Scientist: The target is a CFEM domain-containing protein from leotiomyceta, possibly just one domain: MKFSTTMIAIAAAGLASAQLPNVPRCSINCFVSALTSDGCSQLLDFKCHCQKPELVTTITPCVEAACGYNDRVSVSNIVVAQCSSAGHPIDIPPVATKA

The starting antibody Fv, numbered sequentially along each chain, is: VH: QVQLQESGPGLVKPSETLSLTCTVSGGSLSSLLVSWGWIRQPPGKGLEWIGSILLPRFTEYNPSLKSRVTISVDTSKNQFSLKMNSMTAADTAVYYCARASLVVSDDDYALTSFSSDYWGQGTLVTVSS VL: QSALTQPPSVSGAPGQRVAISCTGSSASSGGNPLVHWYQQLPRTAPKLLIYGNSKRPSGVPDRFSGSQSGTSASLVITGLQPEDEADYFCQSSGNLSLPLVFGTGTKVTVL

Predicted complex (target, then binder):
Amino acid sequence: MKFSTTMIAIAAAGLASAQLPNVPRCSINCFVSALTSDGCSQLLDFKCHCQKPELVTTITPCVEAACGYNDRVSVSNIVVAQCSSAGHPIDIPPVATKA
Amino acid sequence: QVQLQESGPGLVKPSETLSLTCTVSGGSLSSLLVSWGWIRQPPGKGLEWIGSILLPRFTEYNPSLKSRVTISVDTSKNQFSLKMNSMTAADTAVYYCARASLVVSDDDYALTSFSSDYWGQGTLVTVSS
Amino acid sequence: QSALTQPPSVSGAPGQRVAISCTGSSASSGGNPLVHWYQQLPRTAPKLLIYGNSKRPSGVPDRFSGSQSGTSASLVITGLQPEDEADYFCQSSGNLSLPLVFGTGTKVTVL
């Protein structure tokens, strides 16, 4: 019976696509704050989040306060990739080049 | 401490709607980084996640049940509820409400995972004519 | 349904060690390698036993321990006691993901 592989893969892919990749530990609260405060109805709905200015305007100052340079670059790359995958690419200002 | 208590009917007729309420005491539904959920266990079987809500509005449901399940919240009563339509004998189970907290790993690039740290005592719902 | 596989049963004599495996906790199964364990005594609700792979909530004896390696997690009970006779479930979720993924459950019998 092949339906189990296809149906499980669709459900697992849906659940997997509704996950955030590993993020710097310093940024966890920044993501929670940004994703819960922008009016989107699903916590990991990046199709919605990536259309909200709150995603960048909340996350950026939070990671600047909580994370070092390399981790801020990682957060920026993760957000850009998530929004590109969601079909709503965004621009994020460059992170300062010094760690 | 946080305590959860299920309430609702123990017997539901086939095709009817199950309605259960979970009353939370010793803590607020509006706590950050916690979700509130329903889990069921058919007699002698394992645990099946039904759905969860992270306030104020983030709901997720088990895809196999999604078409007939709704979770709602009444913050003024510190309660959340389960409505499940079109009940059948296969839905006979003990129904639990639970709080889940976000656990964060110690690594520099952290994993997170929800853990159900408080459970109600469970209520048996039998679907029978 | 459940994406995490556990043995259906394990048994041991009092004082012995038993181990319960939990496999399939990858992101493709709806969870991740950060695994939690529940003890369900007969006719009671599950209770959190181990969280974050290896951490014990207050009140859980240190004869219960957890670990994770690769795609598998393990719960170990040392010094097995009659009151440990229960069902044990593993569980995970994805990062910031509300859906919970439970294991198939293991009955521990004390001989």
């Amino acid at each position: 019976m092949k339906f189990s592989t296809t149906m499980i893969a669709i459900a697992a892919a849906g659940l997997a696509s509704a996950q955030l990749p590993n993020v710097p530990r310093c940024s966890i609260n920044c993501f929670v704050s940004a994703l819960t405060s922008d009016g989107c109805s699903q916590l990991l709905d990046f199709k919605c989040h990536c259309q909200k200015p709150e995603l960048v305007t909340t996350i950026t100052p939070c990671v600047e306060a909580a994370c070092g340079y390399n981790d801020r670059v990682s957060v920026s790359n993760i957000v850009v990739a998530q929004c590109s995958s969601a079909g709503h690419p965004i621009d994020i200002p460059p992170v300062a080049t010094k760690a | 401490q946080v305590q959860l208590q299920e309430s609702g009917p123990g017997l539901v007729k086939p095709s009817e709607t199950l309605s259960l309420t979970c009353t939370v005491s010793g803590g607020s539904l509006s706590s950050l980084l916690v979700s509130w959920g329903w889990i069921r266990q058919p007699p002698g079987k394992g645990l099946e996640w039904i759905g969860s809500i992270l306030l104020p509005r983030f709901t997720e449901y088990n895809p196999s049940l999604k078409s007939r399940v709704t979770i709602s919240v009444d913050t003024s009563k510190n309660q959340f509820s389960l409505k499940m339509n079109s009940m059948t004998a296969a839905d006979t189970a003990v129904y639990y409400c639970a709080r889940a907290s976000l656990v964060v790993s110690d690594d520099d690039y952290a994993l997170t995972s929800f853990s159900s740290d408080y459970w109600g005592q469970g209520t048996l719902v039998t679907v029978s004519s | 349904q459940s994406a995490l596989t556990q043995p259906p049963s394990v048994s041991g004599a009092p004082g012995q060690r038993v181990a319960i495996s939990c496999t399939g906790s990858s992101a493709s199964s709806g969870g991740n390698p950060l695994v939690h364990w529940y003890q369900q005594l007969p006719r009671t609700a599950p209770k959190l036993l181990i969280y974050g792979n290896s951490k014990r909530p207050s009140g859980v004896p240190d004869r219960f321990s957890g670990s994770q390696s690769g795609t598998s997690a393990s719960l170990v009970i040392t010094g097995l006691q009659p009151e440990d006779e229960a069902d044990y479930f593993c569980q995970s979720s994805g990062n910031l993901s509300l859906p919970l993924v439970f294991g198939t459950g293991t009955k521990v019998t004390v001989l």

Where do they meet?

Colleague: The target site spans the loop from A16 to P24, a helical face from R25 to T36, the loop from C40 to L44, and helical S74 and I78. Every structure and effect we discuss is computed, not measured.

Scientist: The first round is S to N at heavy position 105, in CDR-H3. The serine makes a backbone hydrogen bond to target R25. Would this bind better or worse?

Colleague: Far worse, by prediction, so the start remains the incumbent. No reliable pose emerges. Asparagine's larger amide may disturb the loop's shape.

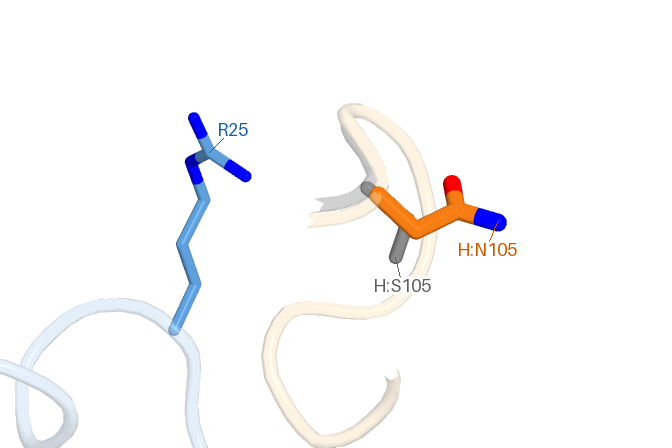
Heavy S105N overlaid on the earlier pose near target R25, with the old side chain gray, the new one orange and the target blue. In every panel, a dashed line is a polar contact in that particular model; the text goes by what most predictions agree on, which may be fewer bonds.

Scientist: Take R to Q at heavy position 57, in CDR-H2, which only grazes target T36, G39, C40 and S41. Is affinity gained or lost?

Colleague: A large loss is predicted, with no dependable pose, so arginine stays. Its reach or charge may matter, but such faint contacts don't explain the drop.

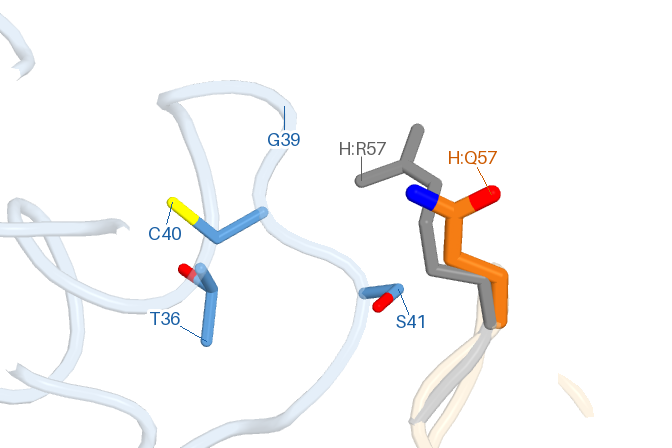
Heavy R57Q overlaid on the earlier pose, with target T36, G39, C40 and S41.

Scientist: With L to Y at heavy position 33, in CDR-H1, where leucine rests against target V32, is the complex more or less stable?

Colleague: Much more stable in the model, making this the incumbent. Tyrosine still covers target V32 and adds a hydrogen bond to target N29, though heavy L54 loses its packing on target L43. A ring tipped with a hydroxyl plausibly suits this mixed nonpolar and polar patch.

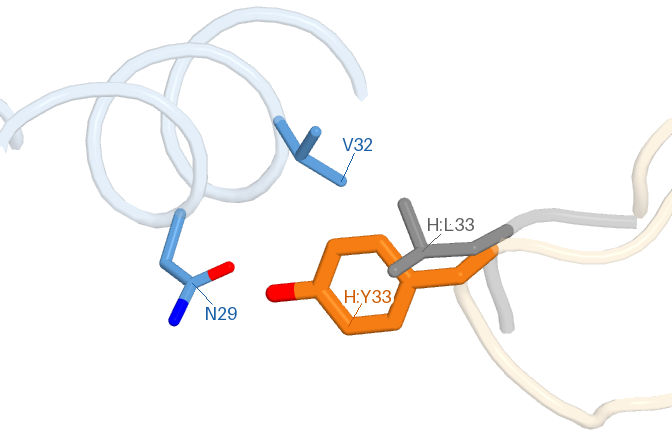
Heavy L33Y with target N29 and V32.

Scientist: Suppose that tyrosine, with its two contacts, changes again: Y to F at heavy position 33. Which way does binding move?

Colleague: Sharply downward, the prediction says, so tyrosine stays. Phenylalanine lies against target N29 and V32, but the hydrogen bond disappears and the pose moves. Since only the hydroxyl differs, it probably anchors the ring.

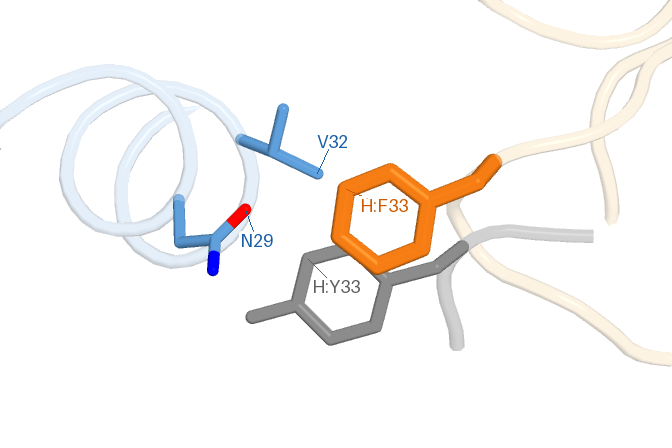
Heavy Y33F with target N29 and V32.

Scientist: Heavy E60 just brushes target Q42. With E to Q at position 60, does binding stay the same?

Colleague: Yes, about the same is predicted, and the incumbent stands. The glutamine hydrogen-bonds to target Q42, while light G31 and N95 gain backbone bonds to target Q19. Perhaps these merely replace bonds to water.

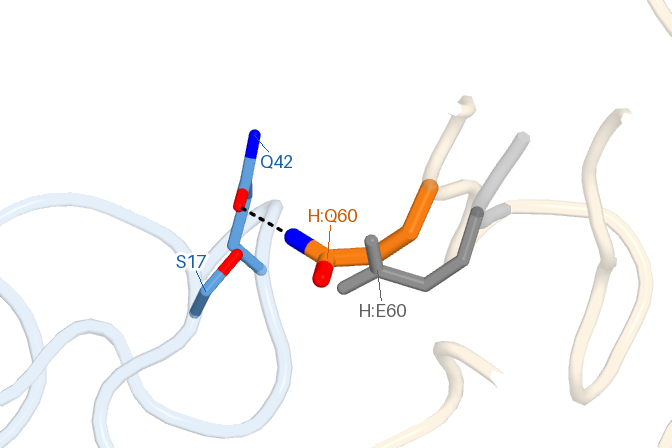
Heavy E60Q with target S17 and Q42.

Scientist: This round pairs L to Q at heavy position 111 with N to S at light position 95, in CDR-L3. The leucine touches target N22; the asparagine lies against target L20 and hydrogen-bonds to its backbone. Better or worse?

Colleague: Neither, as modelled, so both are dropped. The pose shifts, and the glutamine hardly reaches target N22. The serine packs against target L20 and makes backbone bonds to it and Q19. Heavy A110 picks up target I28, and light S97 bonds to target A18's backbone. Gains may offset losses.

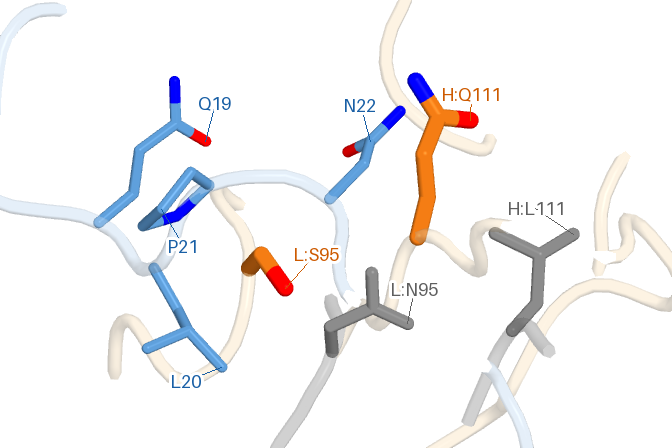
Light N95S and heavy L111Q with target Q19, L20, P21 and N22.

Scientist: Consider R to N at heavy position 57 with A to Y at heavy position 110. The arginine now rests on target S41; the alanine bonds backbone to backbone with target V23 and touches R25. Does affinity rise or fall?

Colleague: It is predicted to fall steeply, with no trustworthy pose, and neither is kept. Tyrosine could crowd the close backbone pairing, but replacing the arginine already hurt once, so we can't assign blame.

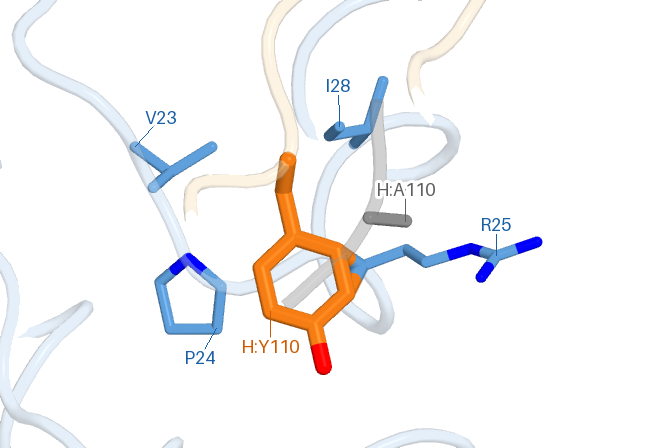
Heavy A110Y with target V23, P24, R25 and I28.

Scientist: Light L96 sits against target L20 and V32. Would L to Y at position 96 make the complex more or less stable?

Colleague: More stable, by prediction, giving a new incumbent. Tyrosine keeps both contacts and reaches target L43, so the larger ring probably fills this hydrophobic patch better. Light N95 and S97 gain hydrogen bonds to the stretch from target A18 to L20. Meanwhile heavy Y109 and L111 loosen from target N22, and heavy T112 from target I28.

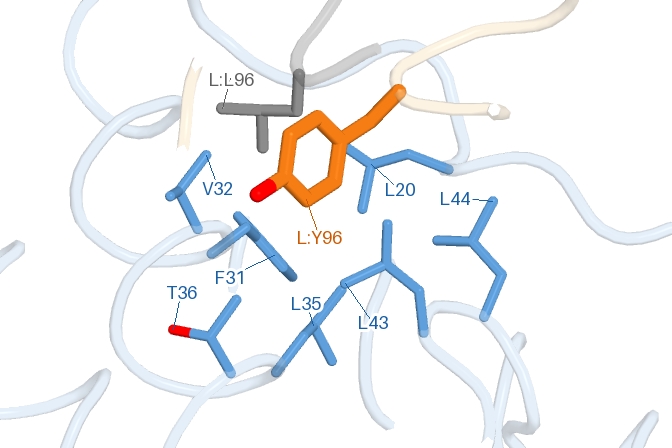
Light L96Y with target L20, F31, V32, L35, T36, L43 and L44.

Scientist: Imagine F to H at heavy position 58 plus Y to H at heavy position 109. The phenylalanine covers target T36, S41, Q42 and L43; the tyrosine covers target V23, P24 and S74, hydrogen-bonding to that serine. Where does binding go?

Colleague: Far down in the prediction, with no credible pose, so both originals stay. Smaller, more polar histidines may cover these surfaces poorly, though either substitution could be responsible.

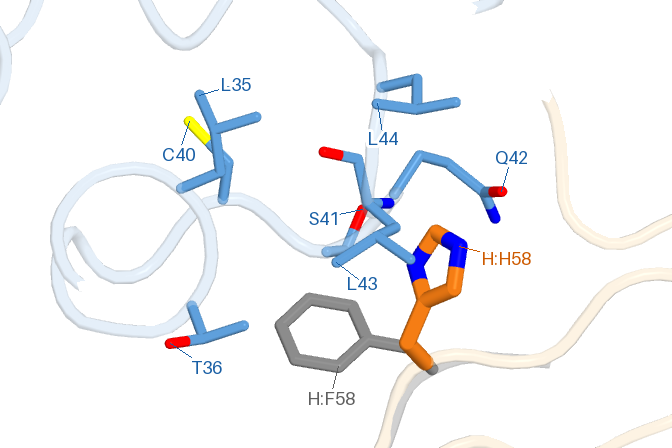
Heavy F58H overlaid on the earlier pose, with target L35, T36 and C40 through L44.

Scientist: Heavy D107 has only slight contact with target R25. Would D to E at position 107 leave binding unchanged?

Colleague: No, predicted binding drops greatly and the pose becomes uncertain, so aspartate stays. The charge is the same, and the contacts offer no explanation.

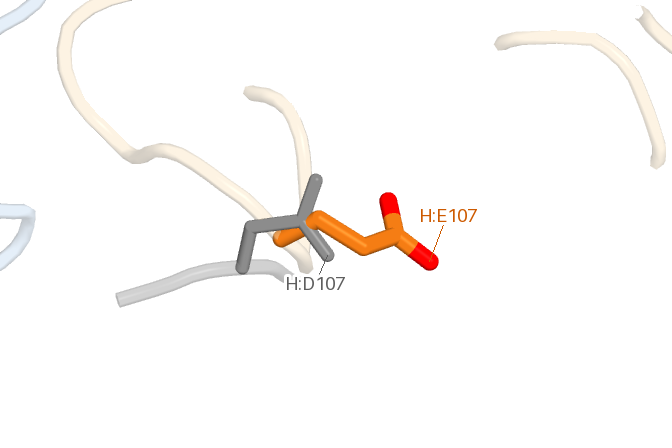
Heavy D107E overlaid on the earlier pose, with no target residue near enough to draw.

Scientist: What about S to T at heavy position 105, with its backbone bond to target R25? Stronger or weaker?

Colleague: About equal in the model, so the incumbent holds. The bond survives, and heavy D106 gains a salt bridge with target R25, to no evident benefit. Given the asparagine result, this position seems to prefer a small, hydroxyl-bearing residue.

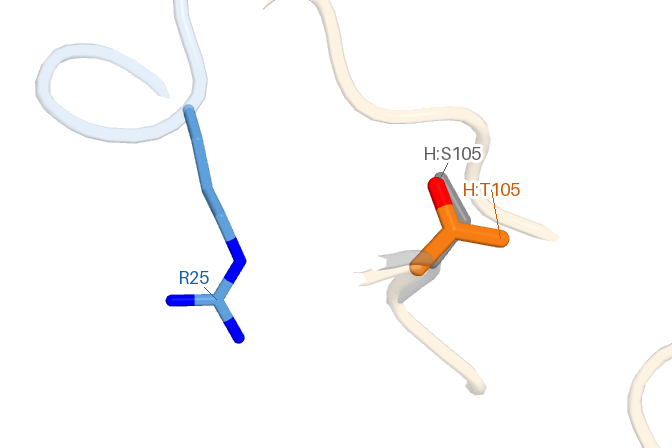
Heavy S105T with target R25.

Scientist: Next come L to P at heavy position 32 and P to A at heavy position 56. The leucine touches target V32 and T36; the original proline has no lasting target contact. Is affinity likely to be gained or lost?

Colleague: A gain is predicted, and the pair enters the incumbent. Heavy P32 keeps only target V32, and heavy A56 has no lasting contact either. However, heavy L55 now meets target T36, heavy R57 hydrogen-bonds to that residue's backbone, and heavy T112 regains target I28. Proline restricts the backbone, so these changes may reshape both loops, but neither can be credited alone.

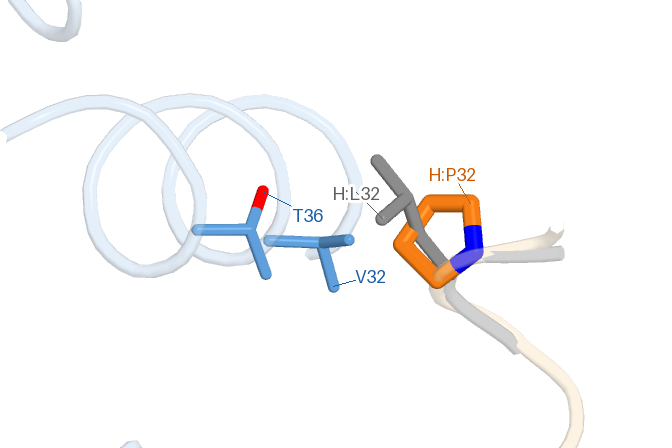
Heavy L32P with target V32 and T36.

Scientist: Take Y to G at heavy position 109 with L to A at heavy position 111. The tyrosine still holds target V23, P24 and S74, while the leucine skims target N22. More stable or less?

Colleague: Much less stable, as computed, with no convincing pose; neither is adopted. Glycine removes a well-packed ring and adds flexibility, making it the likelier cause, though it isn't isolated.

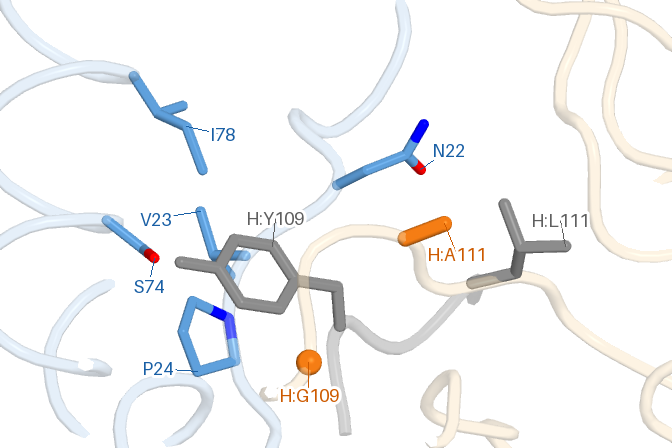
Heavy Y109G and L111A with target N22, V23, P24, S74 and I78.

Scientist: Now N to S at light position 95, by itself. The asparagine residue packs against target L20 and hydrogen-bonds to Q19, L20 and N22, partly through its backbone. Which direction does binding take?

Colleague: Steeply downward, by prediction, so asparagine stays. The pose changes, and serine retains only the packing on target L20. The amide probably supports this bonding network. Serine was tolerated alongside heavy Q111 in an earlier incumbent, so its cost appears to depend on context.

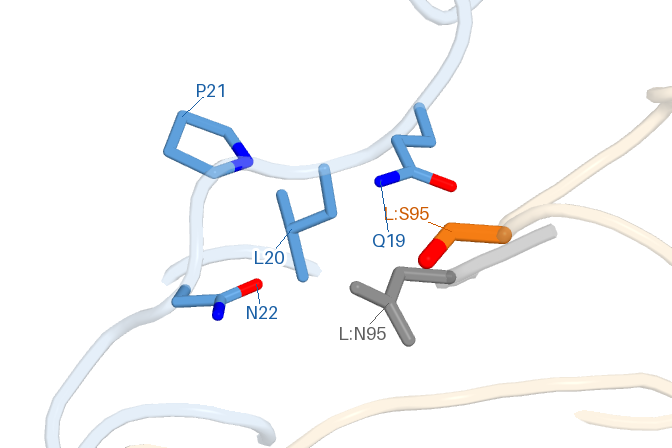
Light N95S with target Q19, L20, P21 and N22.

Scientist: D to E at heavy position 107 returns on the present incumbent, where aspartate still grazes target R25. Does binding hold?

Colleague: Yes, it is predicted to stay about level, and the incumbent is unchanged. Glutamate also just grazes target R25, while heavy T112 loses its packing on target I28, and light S97 on target Q19. The changes at heavy 32 and 56 may make the complex more tolerant, but the contacts don't show how.

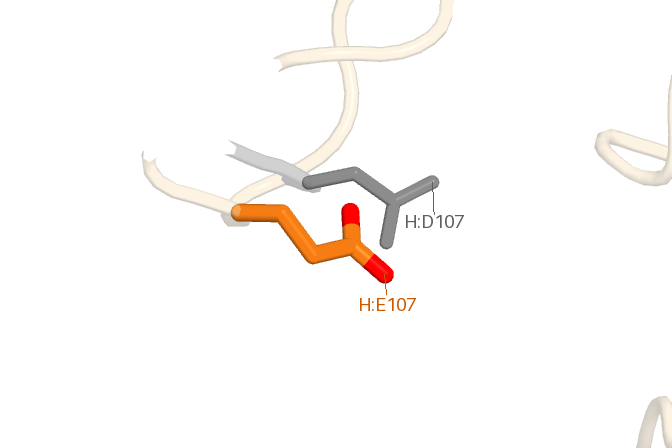
Heavy D107E, with no target residue within drawing range.

Scientist: Heavy L54 lightly touches target T36 and L43. Would L to M at position 54 bind better or worse?

Colleague: Far worse is the prediction, so leucine stays. Methionine does pack against target L43, but heavy P32 loses target V32, heavy T112 loses target I28, and light N95 loses its backbone bond to target Q19. The longer side chain may nudge the partners out of alignment.

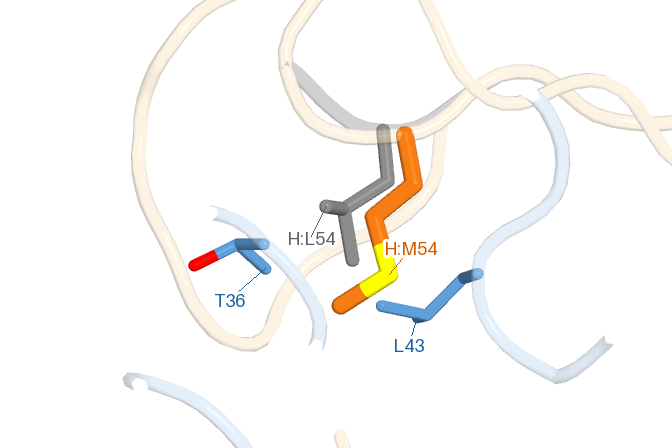
Heavy L54M with target T36 and L43.

Scientist: Which design is best overall?

Colleague: The incumbent with heavy P32, Y33 and A56 and light Y96, predicted to bind far better than the start, with a confidently modelled interface: VH: QVQLQESGPGLVKPSETLSLTCTVSGGSLSSPYVSWGWIRQPPGKGLEWIGSILLARFTEYNPSLKSRVTISVDTSKNQFSLKMNSMTAADTAVYYCARASLVVSDDDYALTSFSSDYWGQGTLVTVSS VL: QSALTQPPSVSGAPGQRVAISCTGSSASSGGNPLVHWYQQLPRTAPKLLIYGNSKRPSGVPDRFSGSQSGTSASLVITGLQPEDEADYFCQSSGNYSLPLVFGTGTKVTVL

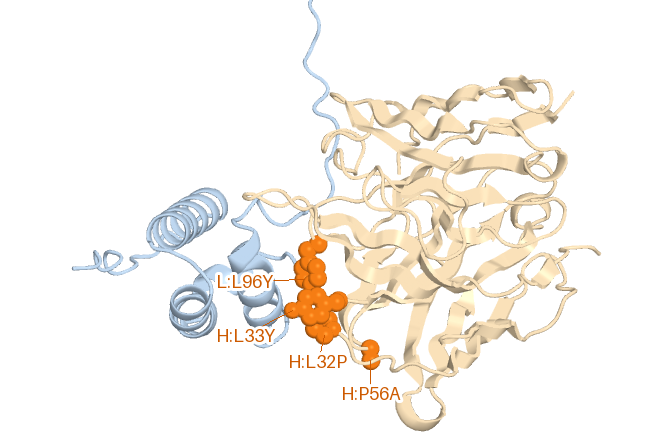
The whole final complex, target pale blue and binder pale orange, with side chains that differ from the start as orange spheres.

Scientist: So what does this target want from a binder?

Colleague: The predictions favor tyrosine at heavy 33, covering target V32 and bonding to N29, and a large aromatic at light 96, spanning target L20, V32 and L43. They favor asparagine at light 95 against the target loop around L20, and heavy P32 with A56 as a pair.

In CDR-H2 they favor keeping leucine at heavy 54, arginine at 57 and phenylalanine at 58, around target T36 and L43. In CDR-H3, they support serine or threonine at heavy 105 and the backbone bonds from heavy D108 and A110 to target R25 and V23. Heavy Y109 also looks worth keeping, although it, F58 and A110 changed only in pairs.

They argue against removing the hydroxyl at heavy 33, shortening heavy 57, or putting asparagine at heavy 105 or methionine at heavy 54. An added contact helps little if the surrounding fit suffers.